Q: A phenylalanine sits among acidic residues on a helix of our target, a DUF2007 domain-containing protein from Bacteroidota. How does the starting antibody Fv meet it?

Target: MEDKLVTLKNYETMVDAMFDQELLRENNIESSIYNEDTVELLPMFGEINDGLRIVVLQNDLEEATKILEDYKNAIDE

Starting Fv: VH: QVQLVQSGAEVKKPGASVKVSCKAFGYTFTKYLMHWVRQAPGQGLEWVGWIIIRSGATRYAQKFQGRVTMTRDTSISTAYMELSRLRSDDTAVYYCARAKRIGGVFYMAYWGQGTMVTVSS VL: DIQMTQSPSSVSASVGDRVTIACQASQSIRLNVNWYQQRPGKAPQLLIYKADNLESGVPSRFSGSGSGTDFTLTINSLQPEDFATYYCQQYKFWRYTFGGGTKLEIK

A model of the two together, with the target as the first chain:
């Protein structure tokens, strides 16, 4: 079974995506940031939403989601 | 209350380095990123870079790449910006600014008082 | 880098006047613009975030509008404390950029 890339989260801004990617990296989850212009260049991915987003391996999706939610709940104002 | 207190004014000669500090109060220092912004006398605002406090990861404006280093010491809740090989056109007030995160987006809402750095021969 | 072009660079106005300041981005930034107020000798203060949201404590005489590349800050019924320099700033991309500023002076 191939593990495919899936969208974890869509972002309005690059800094927010970079902040979350750093958090994922520190928790040993690999991720990639795709911007609005990259969707058409990488057709091999499964379901990729338009716009700025972070993608992860499908097997990491549940863990990555929880990491981001836990951190967001700790810092949002 | 969120407060950022910066180090005092500096006078430097061309070719030297300066290190400006920004001590944070009233929040969990490691949970946010810090921006640095400068303003030459009579001029507009210019973004220098940011640092993610928890990890130390940095991004710099292209014109400062190779001359600026942003660091932090989490034990004393202090961020630093060091600018090397100073030139007279580096004369400016240097601000630290903490982003306020609203709905997952960062906004520069909290500013230090500024540190004047004067570079003269 | 995304360039932010502000106009006018300065404006003279009287207390009670309505002033409009424009900011244009060199490419679409959708709603990702902030506005700052800077009084002489002071640090900038966040005034409006995400094009049209007032920061806490900002009087309702301030408003923002626009999307894409064209943005406007409007101040209705100017007060003495509003004479300051105003900056737009994009945060769509991680290399933040500011507009050149608009100095609002008392007539």
């Amino acid at each position: 079974m191939e593990d495919k890339l899936v969208t974890l989260k869509n972002y309005e801004t690059m800094v927010d995506a970079m902040f979350d990617q750093e958090l994922l990296r520190e928790n040993n989850i690999e991720s990639s940031i795709y911007n609005e212009d990259t969707v058409e260049l990488l057709p091999m991915f499964g379901e990729i939403n338009d716009g700025l987003r972070i993608v992860v391996l499908q097997n990491d999706l549940e863990e990555a989601t929880k990491i981001l939610e836990d951190y967001k709940n700790a810092i949002d104002e | 209350q969120v407060q950022l207190v910066q180090s005092g004014a500096e006078v430097k000669k061309p070719g030297a380095s300066v290190k400006v500090s920004c001590k944070a109060f009233g929040y969990t220092f490691t949970k946010y990123l810090m921006h640095w912004v400068r303003q030459a006398p009579g001029q507009g605002l210019e973004w220098v870079g940011w640092i993610i406090i928890r990890s130390g990861a940095t991004r710099y404006a292209q014109k400062f790449q190779g001359r600026v280093t942003m660091t932090r010491d989490t034990s004393i809740s202090t961020a630093y910006m060091e600018l090397s090989r100073l030139r007279s056109d580096d004369t400016a007030v240097y601000y630290c600014a903490r982003a306020k995160r609203i709905g997952g987006v960062f906004y520069m809402a909290y500013w230090g008082q500024g540190t004047m750095v004067t570079v003269s021969s | 880098d995304i360039q932010m072009t502000q106009s006018p660079s300065s404006v003279s106005a009287s207390v009670g006047d309505r002033v409009t300041i424009a900011c244009q981005a060199s490419q679409s930034i959708r709603l990702n613009v902030n506005w700052y107020q800077q009084r002489p000798g002071k640090a900038p203060q966040l005034l409006i975030y995400k094009a049209d949201n007032l920061e806490s404590g900002v009087p309702s005489r301030f408003s923002g509008s626009g999307s894409g590349t064209d943005f406007t800050l409007t101040i209705n019924s100017l007060q003495p404390e509003d004479f300051a320099t105003y900056y737009c700033q994009q945060y769509k991309f991680w290399r933040y950029t500011f507009g050149g500023g608009t100095k609002l002076e008392i007539k």

A: That residue, target F19, lies against heavy I52 and F106. Around it, antibody arginines and a lysine pair with target acids. Numbering runs sequentially along each chain, not by an antibody scheme. Every structure and every effect on binding here comes from computation rather than measurement.

Q: What does heavy R101→H + F106→V, in CDR-H3, do?

A: The model rates this candidate less likely to bind than the start, so it is dropped. Heavy R101 forms a salt bridge with target D20, whereas histidine finds no lasting partner. Valine shifts to target T13 and V15, giving up the phenylalanine's hold on D16 and F19. Either loss could be responsible.

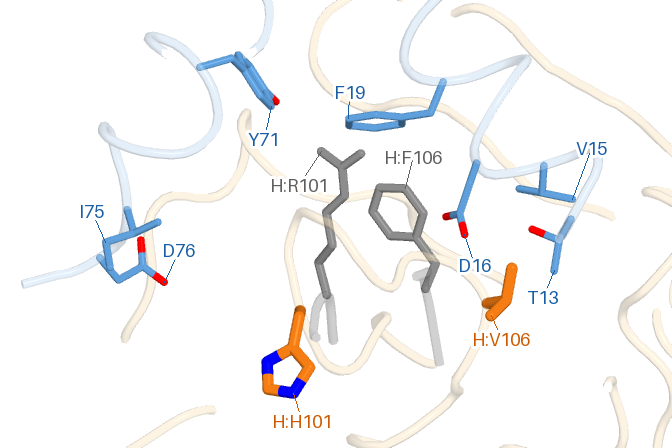
Heavy R101→H + F106→V near target T13, V15, D16 and F19, with old side chains gray, new ones orange and target residues blue. Dashes in these pictures mark polar contacts in a single prediction; only those that persist from model to model count as bonds in the text.

Q: And heavy F106→L alone?

A: Binding becomes far less likely, by the model, and the start stays. Heavy F106 rests against target D16 and F19, but the leucine variant cannot be placed reliably. Leucine is also hydrophobic, which suggests that the ring's size and flat shape matter.

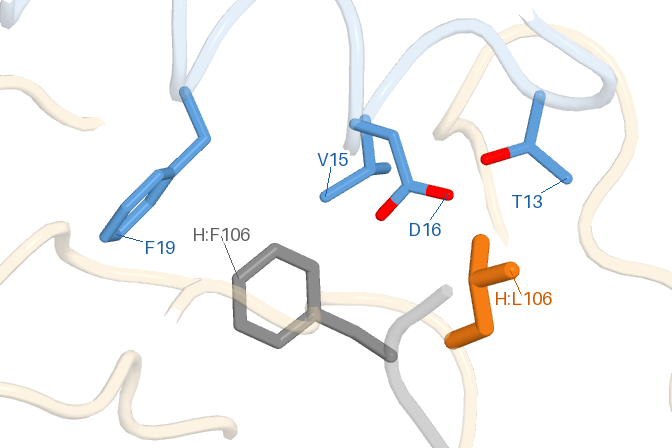
Heavy F106→L, overlaid on the earlier design's pose, near target D16 and F19.

Q: What about heavy K31→H, in CDR-H1?

A: It is predicted more likely to bind and becomes the best design so far. Histidine keeps the backbone hydrogen bond to target Y71 and leans on A74 instead of I75. Heavy Y32 gains contact with target E77, while some polar links to E26 and E77 disappear. These contacts do not clearly explain the gain.

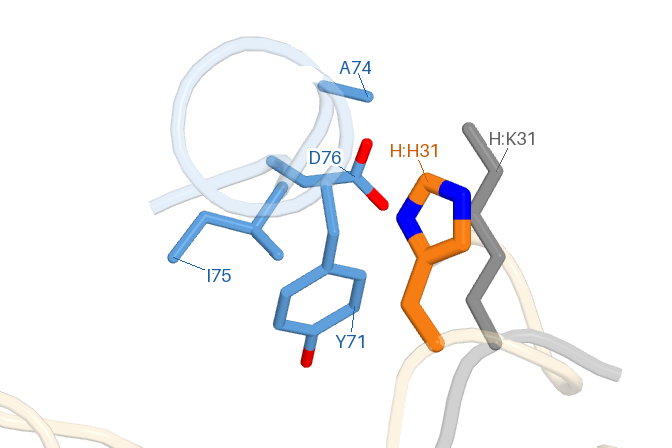
Heavy K31→H beside target Y71, A74 and I75.

Q: Building on that, how does heavy L33→V + W50→I fare, in CDR-H1 and CDR-H2?

A: The pair is less likely to bind, by the model, and is set aside. Valine sits closer to target F19 than leucine does, but isoleucine touches only V15 where tryptophan spans V15 and M18. Uncovering part of that hydrophobic patch may be the cost.

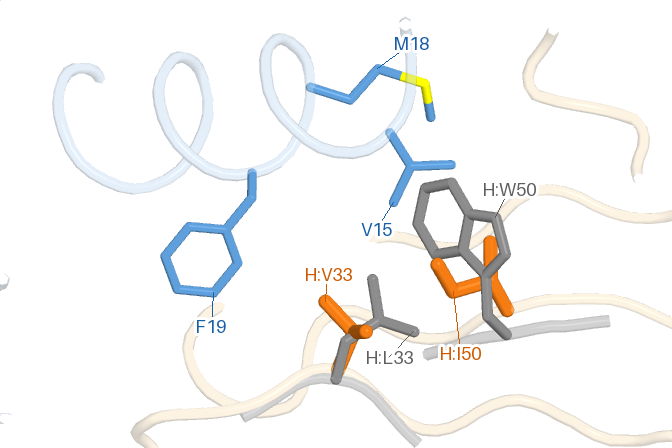
Heavy L33→V + W50→I with target V15, M18 and F19.

Q: And heavy I52→L in CDR-H2 + light F93→I in CDR-L3?

A: The predicted chance of binding falls, so neither is kept. Leucine meets target F19 and E22 just as isoleucine does. The glancing contact of light F93 with target M14 goes, as does the backbone hydrogen bond between light K92 and M14. That hints at a disturbed light loop, though the mutations are not separated.

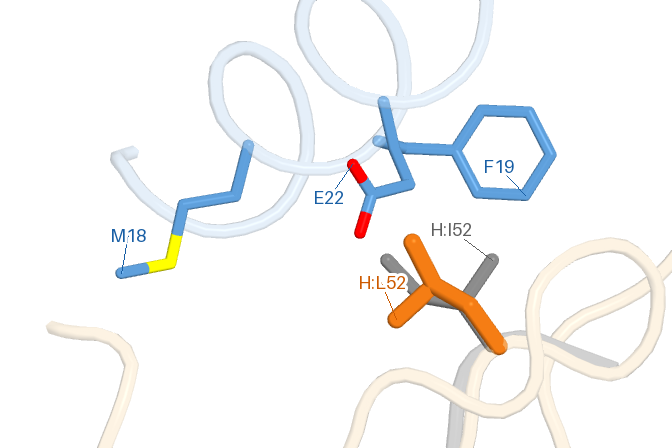
Heavy I52→L near target M18, F19 and E22.

Q: What happens with heavy R101→E?

A: The model makes it far less likely to bind, and it is discarded. In the best design so far, this arginine pairs with target D16 and D20 and lies against Y71. With glutamate, no dependable pose emerges, plausibly because those aspartates repel the added negative charge.

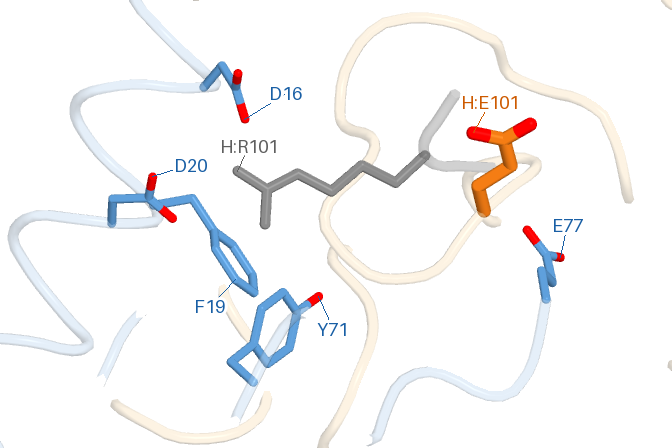
Heavy R101→E, overlaid on the earlier design's pose, near target D16, D20 and Y71.

Q: How about heavy Y32→F + R54→F, in CDR-H1 and CDR-H2?

A: This candidate is more likely to bind, by the model, and both mutations carry forward. Heavy F32 touches target E77 as the tyrosine does. Heavy R54 reaches only target E26, whereas phenylalanine lies across F19, E22, L23 and E26. A ring suits that surface of hydrophobic residues and glutamate carbon stems, a plausible source of the gain, although neither mutation appears alone.

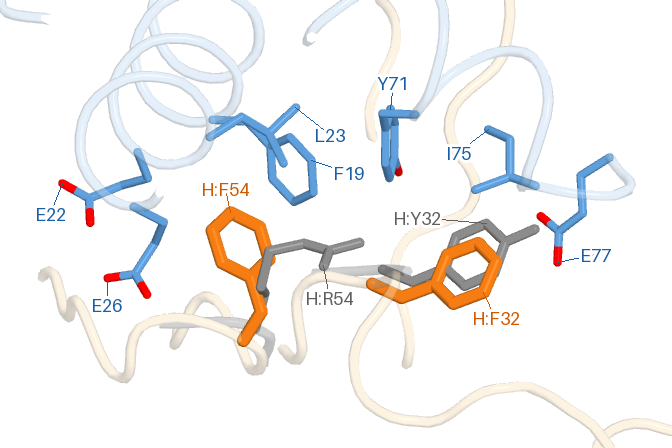
Heavy Y32→F + R54→F with target F19, E22, L23, E26 and E77.

Q: From there, what does heavy F54→Y + R98→Q do, the latter at the base of CDR-H3?

A: It leaves binding far less likely in the prediction and is not adopted. Tyrosine keeps target L23 and E26 but loses F19 and E22. Glutamine gives up the salt bridge to target E77, and heavy F32 leaves E77 too. Disruption at either patch could account for the drop.

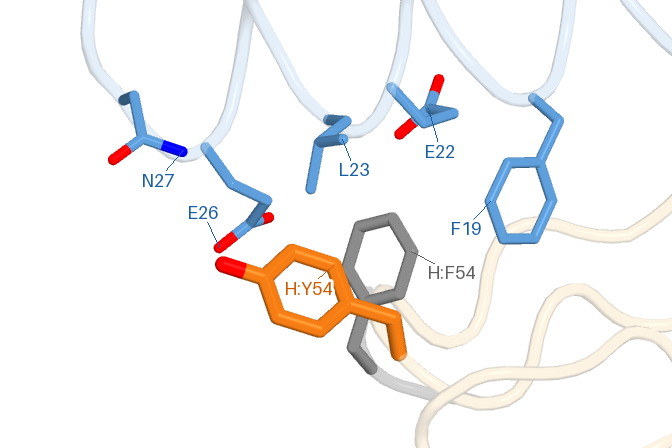
Heavy F54→Y beside target F19, E22, L23 and E26.

Q: And heavy L33→P?

A: Less likely to bind, according to the model, so leucine stays. Both residues touch target F19, and heavy F32 even gains target I75, so the contacts offer no explanation. Proline's rigid backbone might strain the loop.

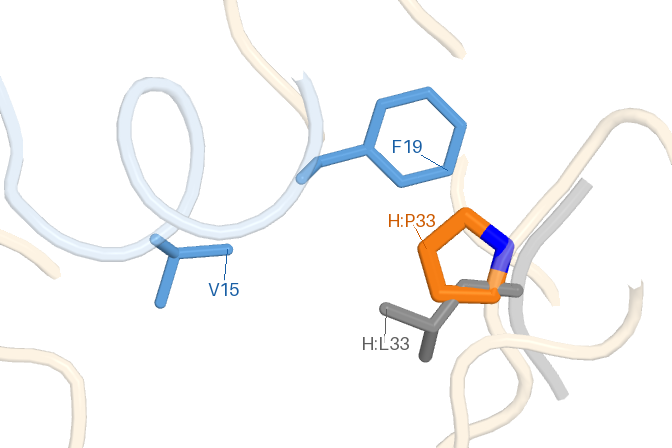
Heavy L33→P near target V15 and F19.

Q: What about light R30→T, in CDR-L1?

A: The model finds it about as likely to bind, and the best design so far stands. Threonine loses the arginine's salt bridge to target E12 and makes no stable contact in return. That bridge appears dispensable.

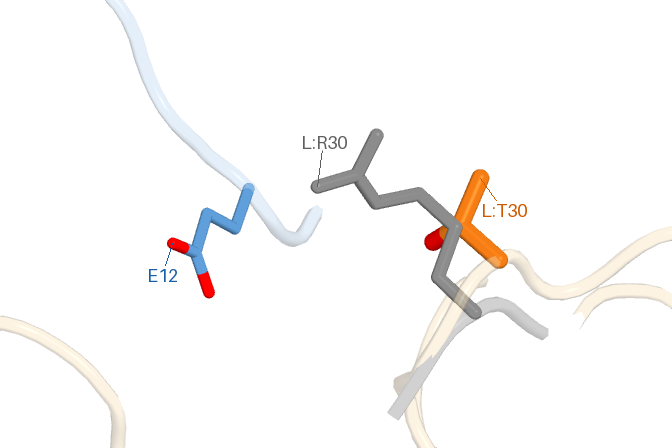
Light R30→T beside target E12.

Q: How does heavy F32→H + G104→I fare, in CDR-H1 and CDR-H3?

A: By the model, it is far less likely to bind, so both are dropped. Histidine loses target E77, while isoleucine loses the glycine's backbone hydrogen bond to T13 and only grazes D16. Heavy F106 also stops resting on target D16 and F19. A branched side chain replacing glycine may reshape CDR-H3, though the histidine could contribute.

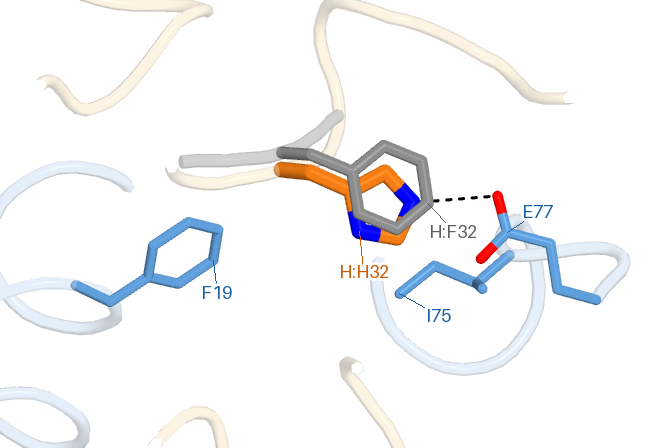
Heavy F32→H near target F19, I75 and E77.

Q: And heavy A57→L in CDR-H2 + light Y91→N in CDR-L3?

A: Binding is more likely, by the model, making this the best design so far. Leucine meets target E22 as alanine does, while asparagine keeps little of the tyrosine's contact with T13. Elsewhere, heavy F32 settles against target I75, heavy R101 against D16 and light N32 against E12, although heavy S55 leaves E26. The benefit may lie in this wider adjustment, and neither mutation can be credited alone.

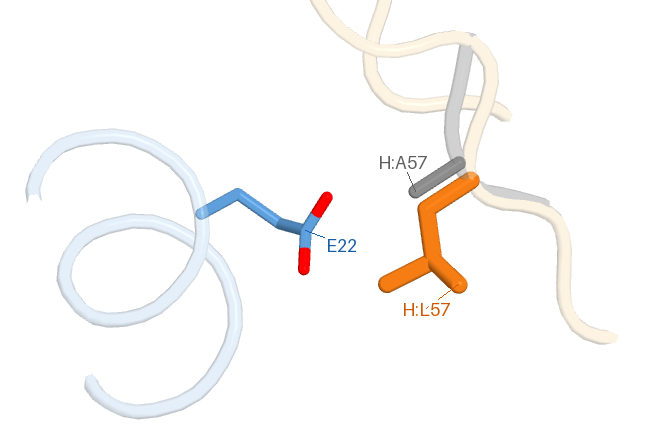
Heavy A57→L beside target E22.

Q: What does heavy F54→W + R101→Q do to that design?

A: It lowers the predicted likelihood of binding and is not kept. Tryptophan, like tyrosine, touches target L23 and E26 but misses F19 and E22. Neutral glutamate only brushes target D16, losing the salt bridges to D16 and D20. Poorer ring fit and lost charge may both matter.

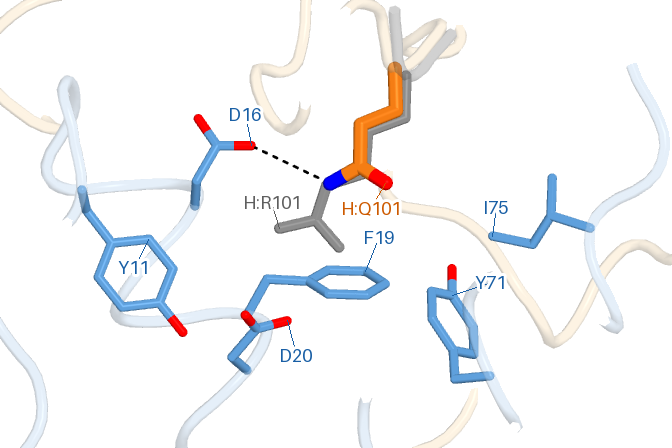
Heavy R101→Q near target D16, D20 and Y71.

Q: How about light N32→L + E55→Q, in CDR-L1 and CDR-L2?

A: The modelled likelihood of binding is essentially unchanged, so neither is adopted. Leucine trades the asparagine's hydrogen bond to target E12 for contact with T13, while still touching E12. Nearby salt bridges rearrange, perhaps compensating. Light position 55 has no consistent target contact either way.

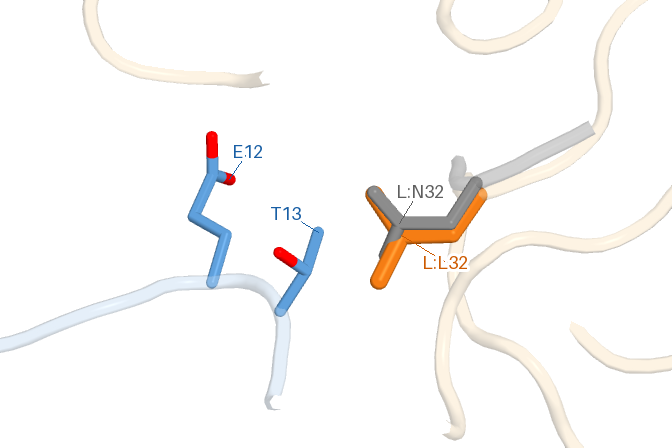
Light N32→L beside target E12 and T13.

Q: And heavy Y107→T in CDR-H3 + light N32→L?

A: It is about equally likely to bind, by the model, and the best design so far remains. Neither residue at heavy 107 steadily engages the target, and leucine again covers target E12 and T13. CDR-H3 loses contacts with target D16 but gains others with T13 and V15, which may balance out.

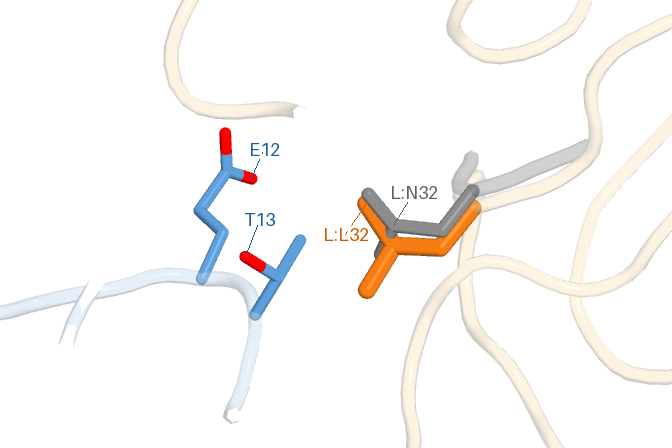
Light N32→L with target E12 and T13.

Q: Which design comes out best overall?

A: The one carrying heavy K31→H + Y32→F + R54→F + A57→L + light Y91→N, which the model considers far more likely to bind than the start, with a confidently predicted interface.

Final Fv: VH: QVQLVQSGAEVKKPGASVKVSCKAFGYTFTHFLMHWVRQAPGQGLEWVGWIIIFSGLTRYAQKFQGRVTMTRDTSISTAYMELSRLRSDDTAVYYCARAKRIGGVFYMAYWGQGTMVTVSS VL: DIQMTQSPSSVSASVGDRVTIACQASQSIRLNVNWYQQRPGKAPQLLIYKADNLESGVPSRFSGSGSGTDFTLTINSLQPEDFATYYCQQNKFWRYTFGGGTKLEIK

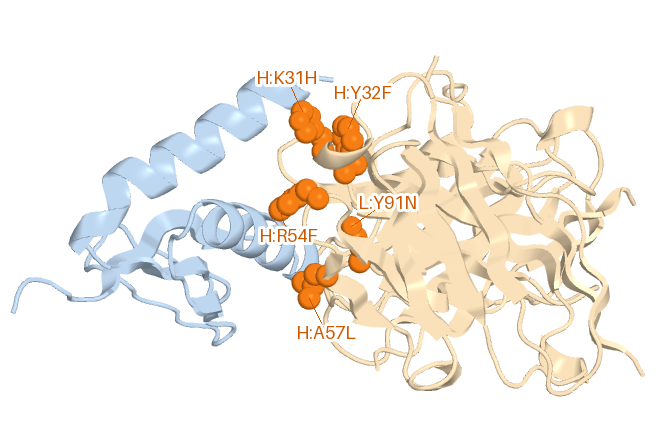
The whole final complex, with the target pale blue, the binder pale orange and side chains that differ from the start as orange spheres.

Q: So what does this target want from a binder?

A: The predictions favor hydrophobic cover around target F19, from phenylalanines at heavy 54 and 106 supported by heavy L33 and I52, with heavy W50 and light W94 over the neighboring M14, V15 and M18. They also favor selectively placed positive charge: heavy R101 at target D16 and D20, and possibly heavy R98 at E77. At the edges, the favored design sets heavy H31 and F32 against the target's C-terminal end and heavy L57 against E22, while light 30 and 32, near target E12, tolerate the substitutions tried.

Single mutations argue against an acid at heavy 101, leucine at heavy 106 and proline at heavy 33. Paired mutations argue, less certainly, against larger rings at heavy 54, a smaller side chain at heavy 50 and bulk in place of heavy G104.